Student: The target is a DUF1027 domain-containing protein from Bacilli.

Target sequence: MTEPANSAETLHTPAHRVVQLKEDLIQIDDVSYQVVTNHKDGFQADALGDSFVTLLSKYDYIVGDWGFDQLRLRGFYADGHRHANRDQYISTLADYLYEFCNFGCAYFVLAKVPMTPGQQLN

Starting nanobody sequence: QWQLVESGGGLVQAGGSLRLSCTASGFTSEIIMMGWYRQTAGNEREWVAFIFGEEYASYADSVKGRFTISRDNAKNTVYLQMNSLKPEDTAVYYCATLDYDSSGGLSWGQGTPVTVSS

A model of the two together, with the target as the first chain:
Amino acid sequence: MTEPANSAETLHTPAHRVVQLKEDLIQIDDVSYQVVTNHKDGFQADALGDSFVTLLSKYDYIVGDWGFDQLRLRGFYADGHRHANRDQYISTLADYLYEFCNFGCAYFVLAKVPMTPGQQLN
Amino acid sequence: QWQLVESGGGLVQAGGSLRLSCTASGFTSEIIMMGWYRQTAGNEREWVAFIFGEEYASYADSVKGRFTISRDNAKNTVYLQMNSLKPEDTAVYYCATLDYDSSGGLSWGQGTPVTVSS
Repeated sequence: MTEPANSAETLHTPAHRVVQLKEDLIQIDDVSYQVVTNHKDGFQADALGDSFVTLLSKYDYIVGDWGFDQLRLRGFYADGHRHANRDQYISTLADYLYEFCNFGCAYFVLAKVPMTPGQQLN
Repeated sequence: QWQLVESGGGLVQAGGSLRLSCTASGFTSEIIMMGWYRQTAGNEREWVAFIFGEEYASYADSVKGRFTISRDNAKNTVYLQMNSLKPEDTAVYYCATLDYDSSGGLSWGQGTPVTVSS
């Protein structure tokens, strides 16, 4: 079963349901992500579901930060991605956090689970 | 105070293998990711691979299927297993880290030379 159950949802239900499969593995819209960083417990599944937009699924990484009392999401690509600007590379994450996530800000990083046979996480 | 110490470079024939290692010490904040870049004379450093946290690896297209990055969590050591080496892989390989307190981006090792003879 790859789709989350939706039978008990109410009108204020988050736009995207986040299903936690394991301690550090989640699924959103049938795409799996590993929580590779969870600084100061910044990862909160309901907040992620409220802020998620489908366009984020194109990125290799999604970073969530709590710099302004609301979860903000930003997508990043693996370094060297052919169609990415250099400021979209994950190696610029510290620069992003410096500018937008005040020192001590909670944040988390999601990495999309690889789908190729040689890149699957075991 | 911090150090990145690479090892494992050398001369190898095409089709051969090498394993690079890099040990990080003296960092005062969490290391978010570790990885490898490489540089040939007259060119900019080129990204090769990252490992995020402990288990998520990403690779440049030119090395996918031939190189494997891994990390020993207890030792803050990252490895690059390089198989099926080609003359085009000849470069100085640099270990790189990104830690929480980084300003200006990555911290770099001094590099370990790799030569792949045809």

Tutor: All structures and binding effects here are computed, and only experiments could confirm them.

Student: Numbering sequentially along each chain, what does the binder mutation L98Y in CDR3 do?

Tutor: It is predicted to diminish binding, so L98 stays. Tyrosine puts a larger, rigid ring in place of a branched aliphatic side chain. Neither the starting design nor this mutant can be placed reliably on the target, so contacts cannot explain the difference.

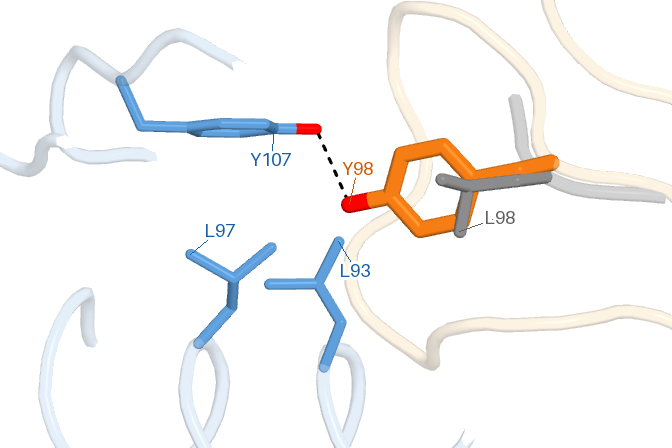
L98Y near target L93, L97 and Y107, with the old binder overlaid on the new pose, the old side chain gray, the new one orange and target residues blue. These views use one predicted model apiece and draw its polar contacts as dashes; only those that persist from model to model count as bonds in the text.

Student: What about Y100S, in the same loop?

Tutor: The predicted effect is about neutral, and the starting design remains the best so far. The binding arrangement is uncertain with either residue, so this says little about what the ring might contribute in a well-seated binder.

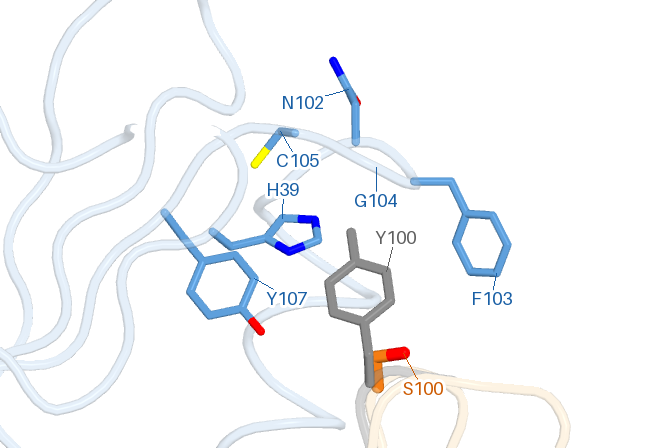
Y100S with target H39, N102, F103, G104, C105 and Y107.

Student: How does G53S in CDR2 fare?

Tutor: It is predicted to boost binding and is carried forward. The binder now takes up a credible position on the target, although its S53 makes no lasting contact there. Serine allows fewer backbone shapes than glycine, so it may help indirectly by steadying the loop.

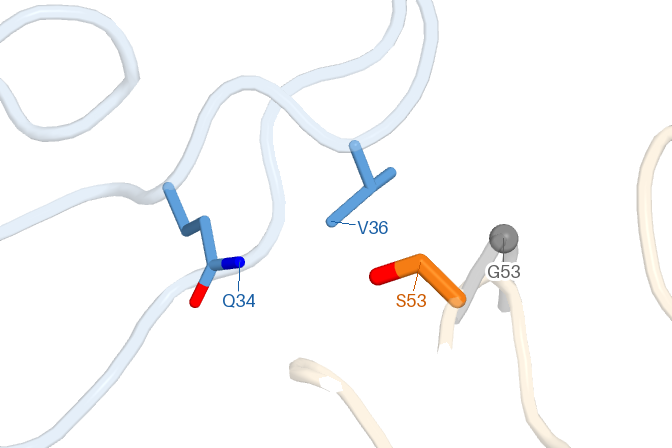
G53S with target Q34 and V36.

Student: With S53 in place, what does Y56I in CDR2 do?

Tutor: It is computed to be strongly unfavorable. The binder's Y56 rests against target Q34, V36, Y61 and A111, all on strands, whereas the mutant has no dependable placement. Isoleucine is hydrophobic too, but probably cannot cover that surface as a broad ring does.

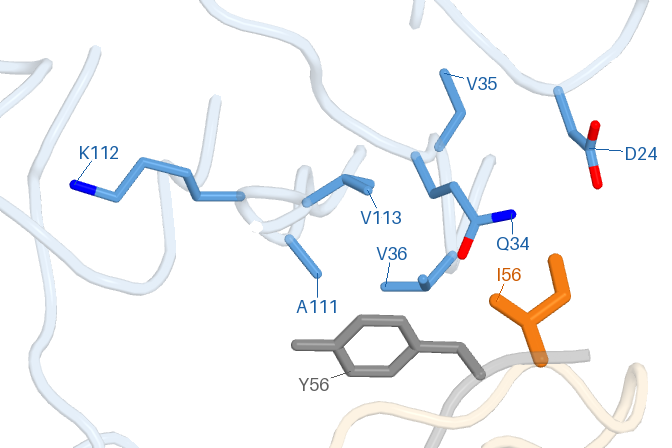
Y56I among target residues including Q34, V36, A111 and V113.

Student: And Y56K?

Tutor: The predicted effect is strongly negative, and the binder's position again becomes uncertain. Lysine has reach, but lacks a flat face and would bring a charge toward target V36 and A111, which is likely a poor match for these nonpolar residues.

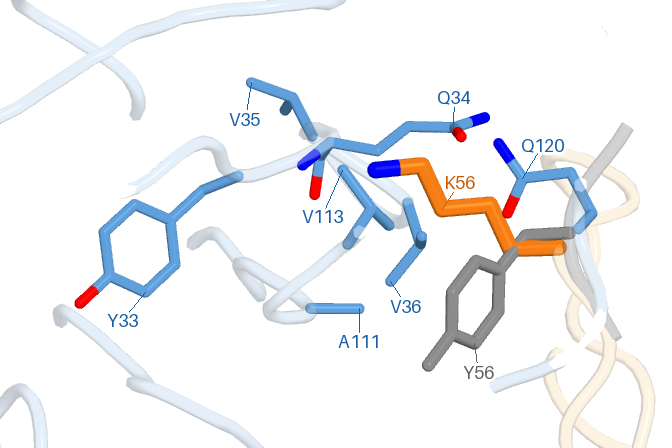
Y56K overlaid on the earlier design's pose, near target Q34, V36, A111 and V113.

Student: What does Y100S do now that the binder carries S53?

Tutor: This time it is predicted to diminish binding. In the best design so far, Y100 lies against target L97, G104 and Y107 and hydrogen bonds to the backbone of that glycine. With serine, no convincing complex emerges. Its hydroxyl presumably sits on too short a side chain to substitute. The same mutation can thus look neutral in one background and costly in another.

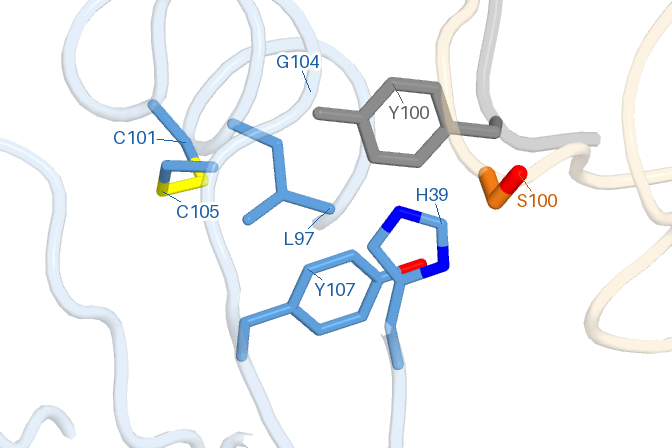
Y100S with target H39, L97, C101, G104, C105 and Y107.

Student: What happens with S58L, at the end of CDR2?

Tutor: It is predicted to diminish binding sharply. The binder's S58 only grazes target Y61, and the leucine mutant cannot be positioned with confidence. A light contact need not mean spare room: leucine may crowd this part of the interface.

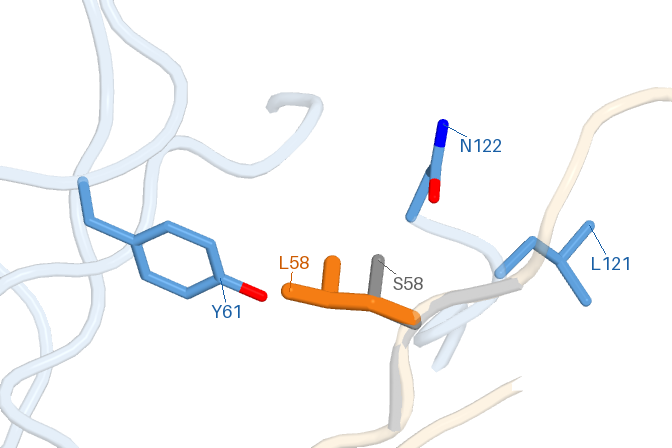
S58L overlaid on the earlier design's pose, with target Y61, L121 and N122.

Student: And M33R in CDR1?

Tutor: That is computed to be highly unfavorable. The binder's M33 sits against target I90, while arginine leaves the complex poorly defined. Burying a charged group beside isoleucine would probably cost hydration with little in return.

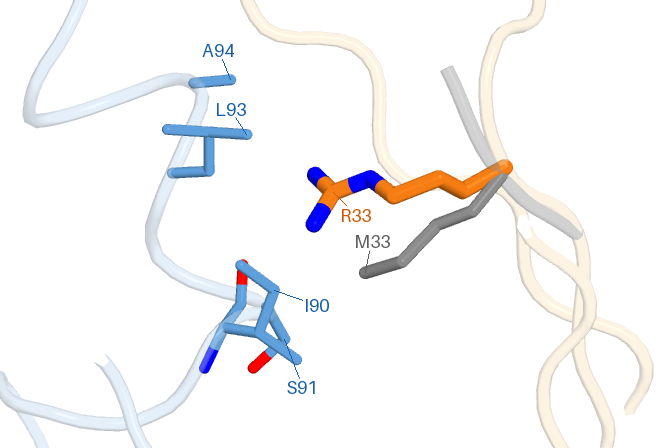
M33R overlaid on the earlier design's pose, with target I90, S91, L93 and A94.

Student: Back in CDR2, what about Y56T?

Tutor: The predicted effect is strongly negative. The tyrosine's fit against target Q34, V36, Y61 and A111 gives way to an unreliable arrangement. Hydrophobic, charged and small polar replacements all fare badly, which suggests that this surface needs the size and shape of the ring.

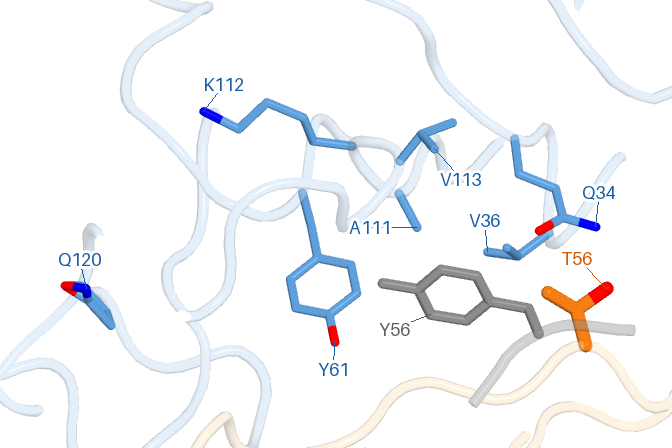
Y56T among target residues including Q34, V36, Y61 and A111.

Student: How does M33F compare with the best design so far?

Tutor: It is predicted to boost binding, and joins G53S. Phenylalanine keeps methionine's contact with target I90 and also meets target S91. Taken with the arginine result, this suggests a site that suits nonpolar bulk, perhaps filled better by a rigid ring than by a flexible chain.

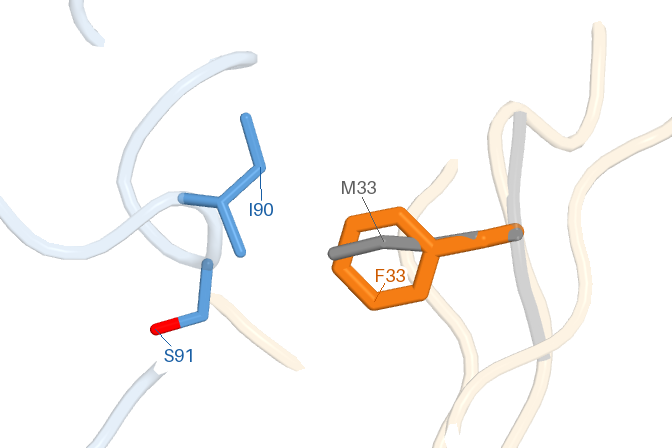
M33F with target I90 and S91.

Student: What does S103R in CDR3 do on that background?

Tutor: Its predicted effect is positive, so it is kept too. Serine only brushes target D95, whereas arginine lies against target Y98 in the same helical region. Its long chain and flat, charged tip generally suit aromatic rings. A hydrogen bond also appears between binder S58 and target Y61, so part of the gain may come from an adjustment elsewhere.

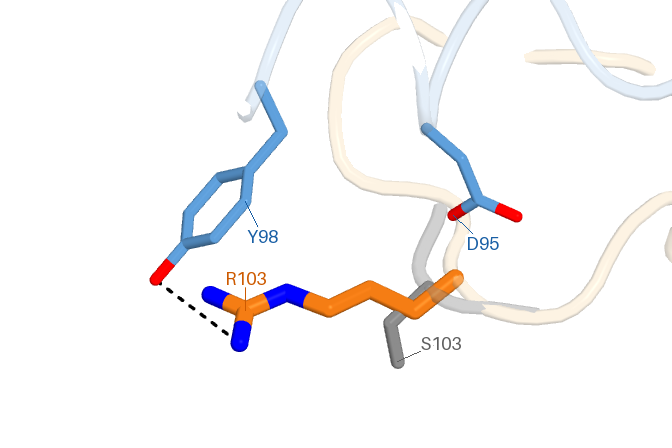
S103R with target D95 and Y98.

Student: And Y100F, which removes just the hydroxyl?

Tutor: It is computed to be unfavorable. In the best design so far, Y100 contacts target L97 and Y107, and its hydrogen bond now goes to the backbone of target C101. Phenylalanine touches target A94 and L97, giving up both that bond and Y107. The hydroxyl seems to help anchor the ring.

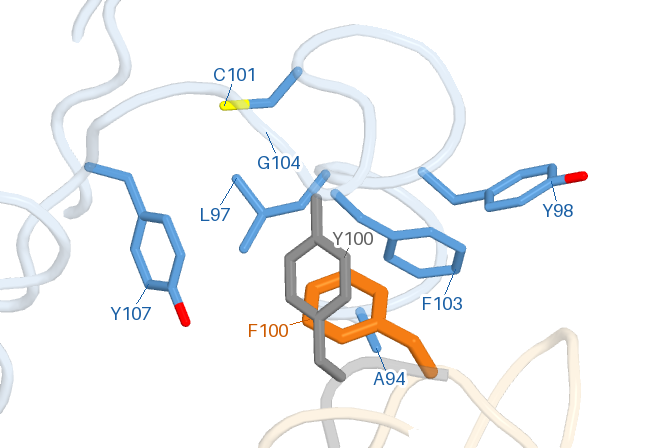
Y100F among target residues including A94, L97, C101 and Y107.

Student: What about G105P, further along CDR3?

Tutor: It is predicted to diminish binding greatly. The binder's G105 has only glancing contact with target S91 and D95, yet the proline mutant has no trustworthy placement. Proline restricts the backbone and removes its amide hydrogen, which may prevent the loop from taking the shape it needs.

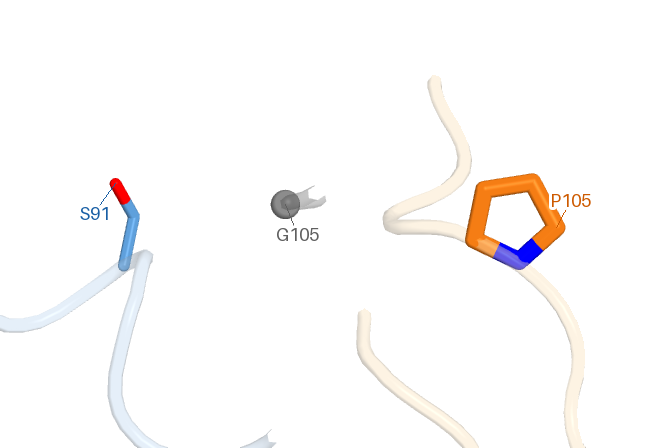
G105P overlaid on the earlier design's pose, with target S91.

Student: How does S102I in that loop do?

Tutor: The predicted effect is negative. Serine lightly touches target A94 and D95, and isoleucine retains only a faint contact with A94. The added hydrophobic bulk apparently finds nothing useful to cover.

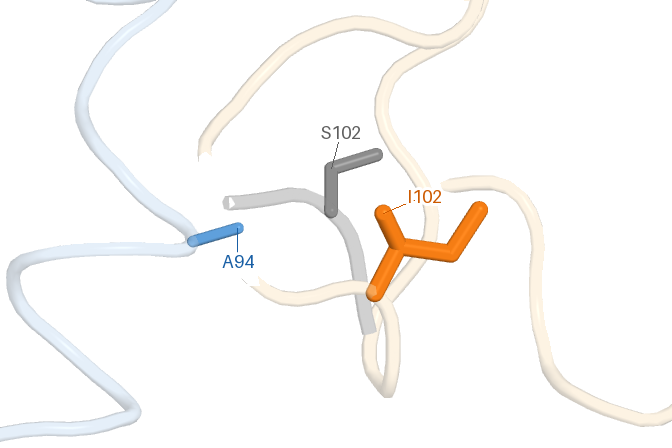
S102I with target A94.

Student: And S102M, with a longer, unbranched side chain?

Tutor: That is computed to be very unfavorable. Methionine trades serine's light contacts for packing against target L97 and Y98, but binder Y100 loses its hydrogen bond to the target C101 backbone. It may compete for surface that binder Y100 and R103 already use. Both mutants at position 102 argue for keeping the small serine.

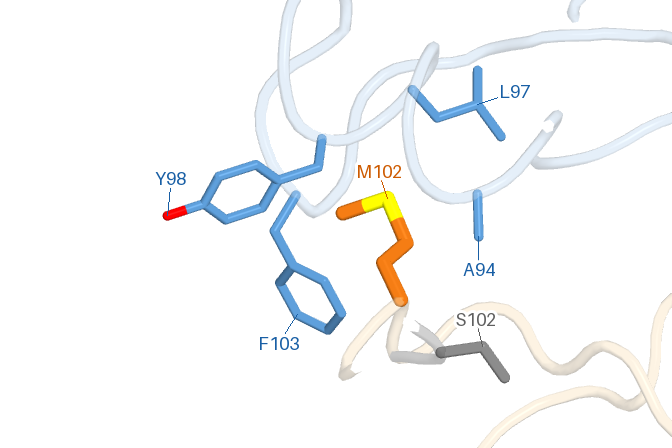
S102M with target A94, L97, Y98 and F103.

Student: What does L98V do, near the start of CDR3?

Tutor: It is predicted to diminish binding substantially. Leucine nestles against target L93 and A94, while the shorter valine meets target S91 and A94. Elsewhere, the binder's framework Y37 stops packing against target D79, and the backbone of binder G104 loses its hydrogen bond to target D95. Since tyrosine is also unfavorable here in the starting design, leucine's particular shape may matter for seating the binder.

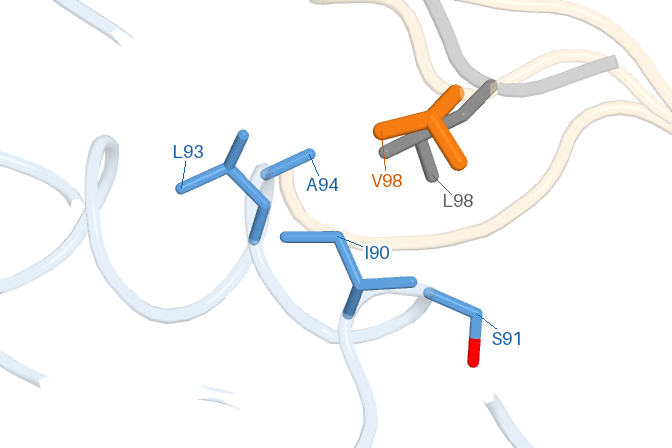
L98V with target I90, S91, L93 and A94.

Student: And A57Y in CDR2?

Tutor: Its predicted effect is negative. Alanine has no persistent contact with the target. Tyrosine reaches N122, the target's last residue, but binder L98 loses its contact with target L93. Touching a possibly mobile chain end seems a poor exchange for hydrophobic packing on a helix.

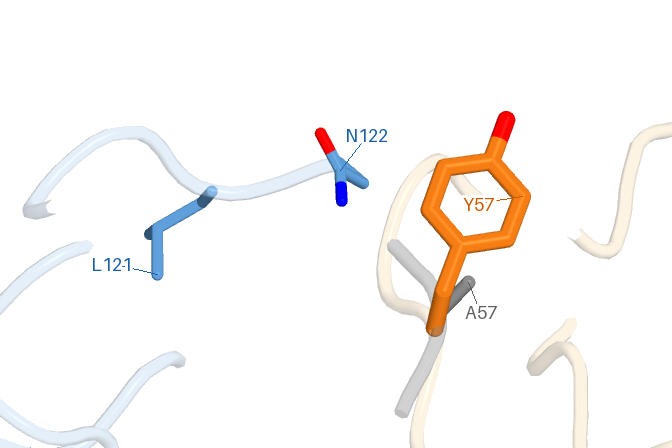
A57Y with target L121 and N122.

Student: What happens with R103G in CDR3?

Tutor: It is computed to be strongly unfavorable. The side chain that rests on target Y98 is gone, and the binder's placement becomes doubtful. That lost contact is probably not the whole reason, since serine here still allows a defined complex. A run of three glycines may leave the loop too flexible.

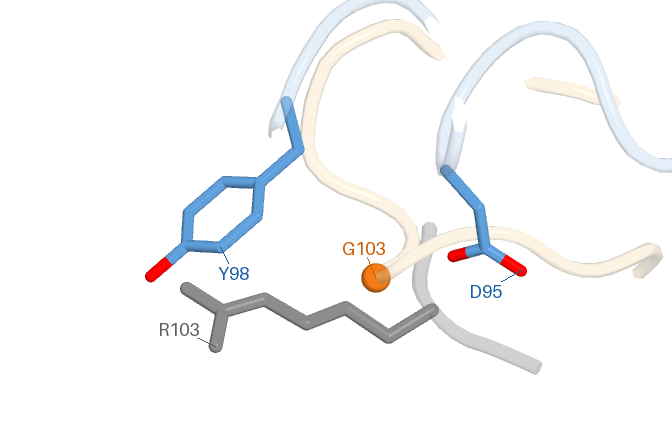
R103G overlaid on the earlier design's pose, with target D95 and Y98.

Student: And E55G in CDR2?

Tutor: It is predicted to boost binding and is kept. Neither glutamate nor glycine has a consistent contact with the target here, so contacts do not explain the gain. Glycine might ease a turn next to binder Y56, or removing a negative charge might help near an acidic part of the target.

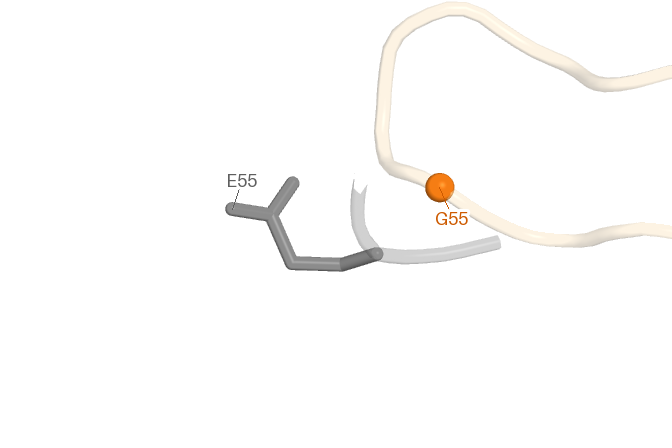
E55G, with no target residue close enough to be drawn.

Student: Which design is best overall?

Tutor: The one carrying M33F/G53S/E55G/S103R. Its predicted binding is far better than that of the starting design, and its interface is modelled with moderate confidence.

Final sequence: QWQLVESGGGLVQAGGSLRLSCTASGFTSEIIFMGWYRQTAGNEREWVAFIFSEGYASYADSVKGRFTISRDNAKNTVYLQMNSLKPEDTAVYYCATLDYDSRGGLSWGQGTPVTVSS

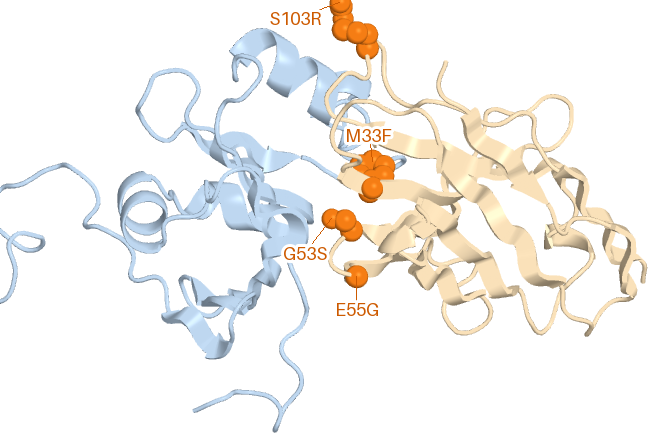
The final complex, with the target pale blue, the binder pale orange and the side chains that differ from the start as orange spheres.

Student: So what does this target want from a binder?

Tutor: The predictions favor aromatic and nonpolar side chains on two surfaces. On the target's strands, binder Y56 covers Q34, V36, A111 and V113, while binder F50 and F52 meet target Y61. Along the target's stretch from I90 to Y98, they favor phenylalanine at binder position 33, leucine at 98 and arginine at 103. Binder position 100 is best as tyrosine, which spans target L97 and Y107 and hydrogen bonds to the target C101 backbone.

Polar contacts complete the modelled interface: binder E30, Y37 and the G104 backbone hydrogen bond to target H39, D79 and D95 respectively, and binder E44 forms a salt bridge with target R86. No mutation tests those positions directly.

Within the binder's loops, the predictions favor serine at 53 and glycine at 55, although neither holds on to the target, and keeping the small residues at 57, 58, 102 and 105. They disfavor positive charge at 33 or 56, losing the ring at 56, shortening L98, glycine at 103, proline at 105, and added bulk that gains a new contact at the expense of an established one.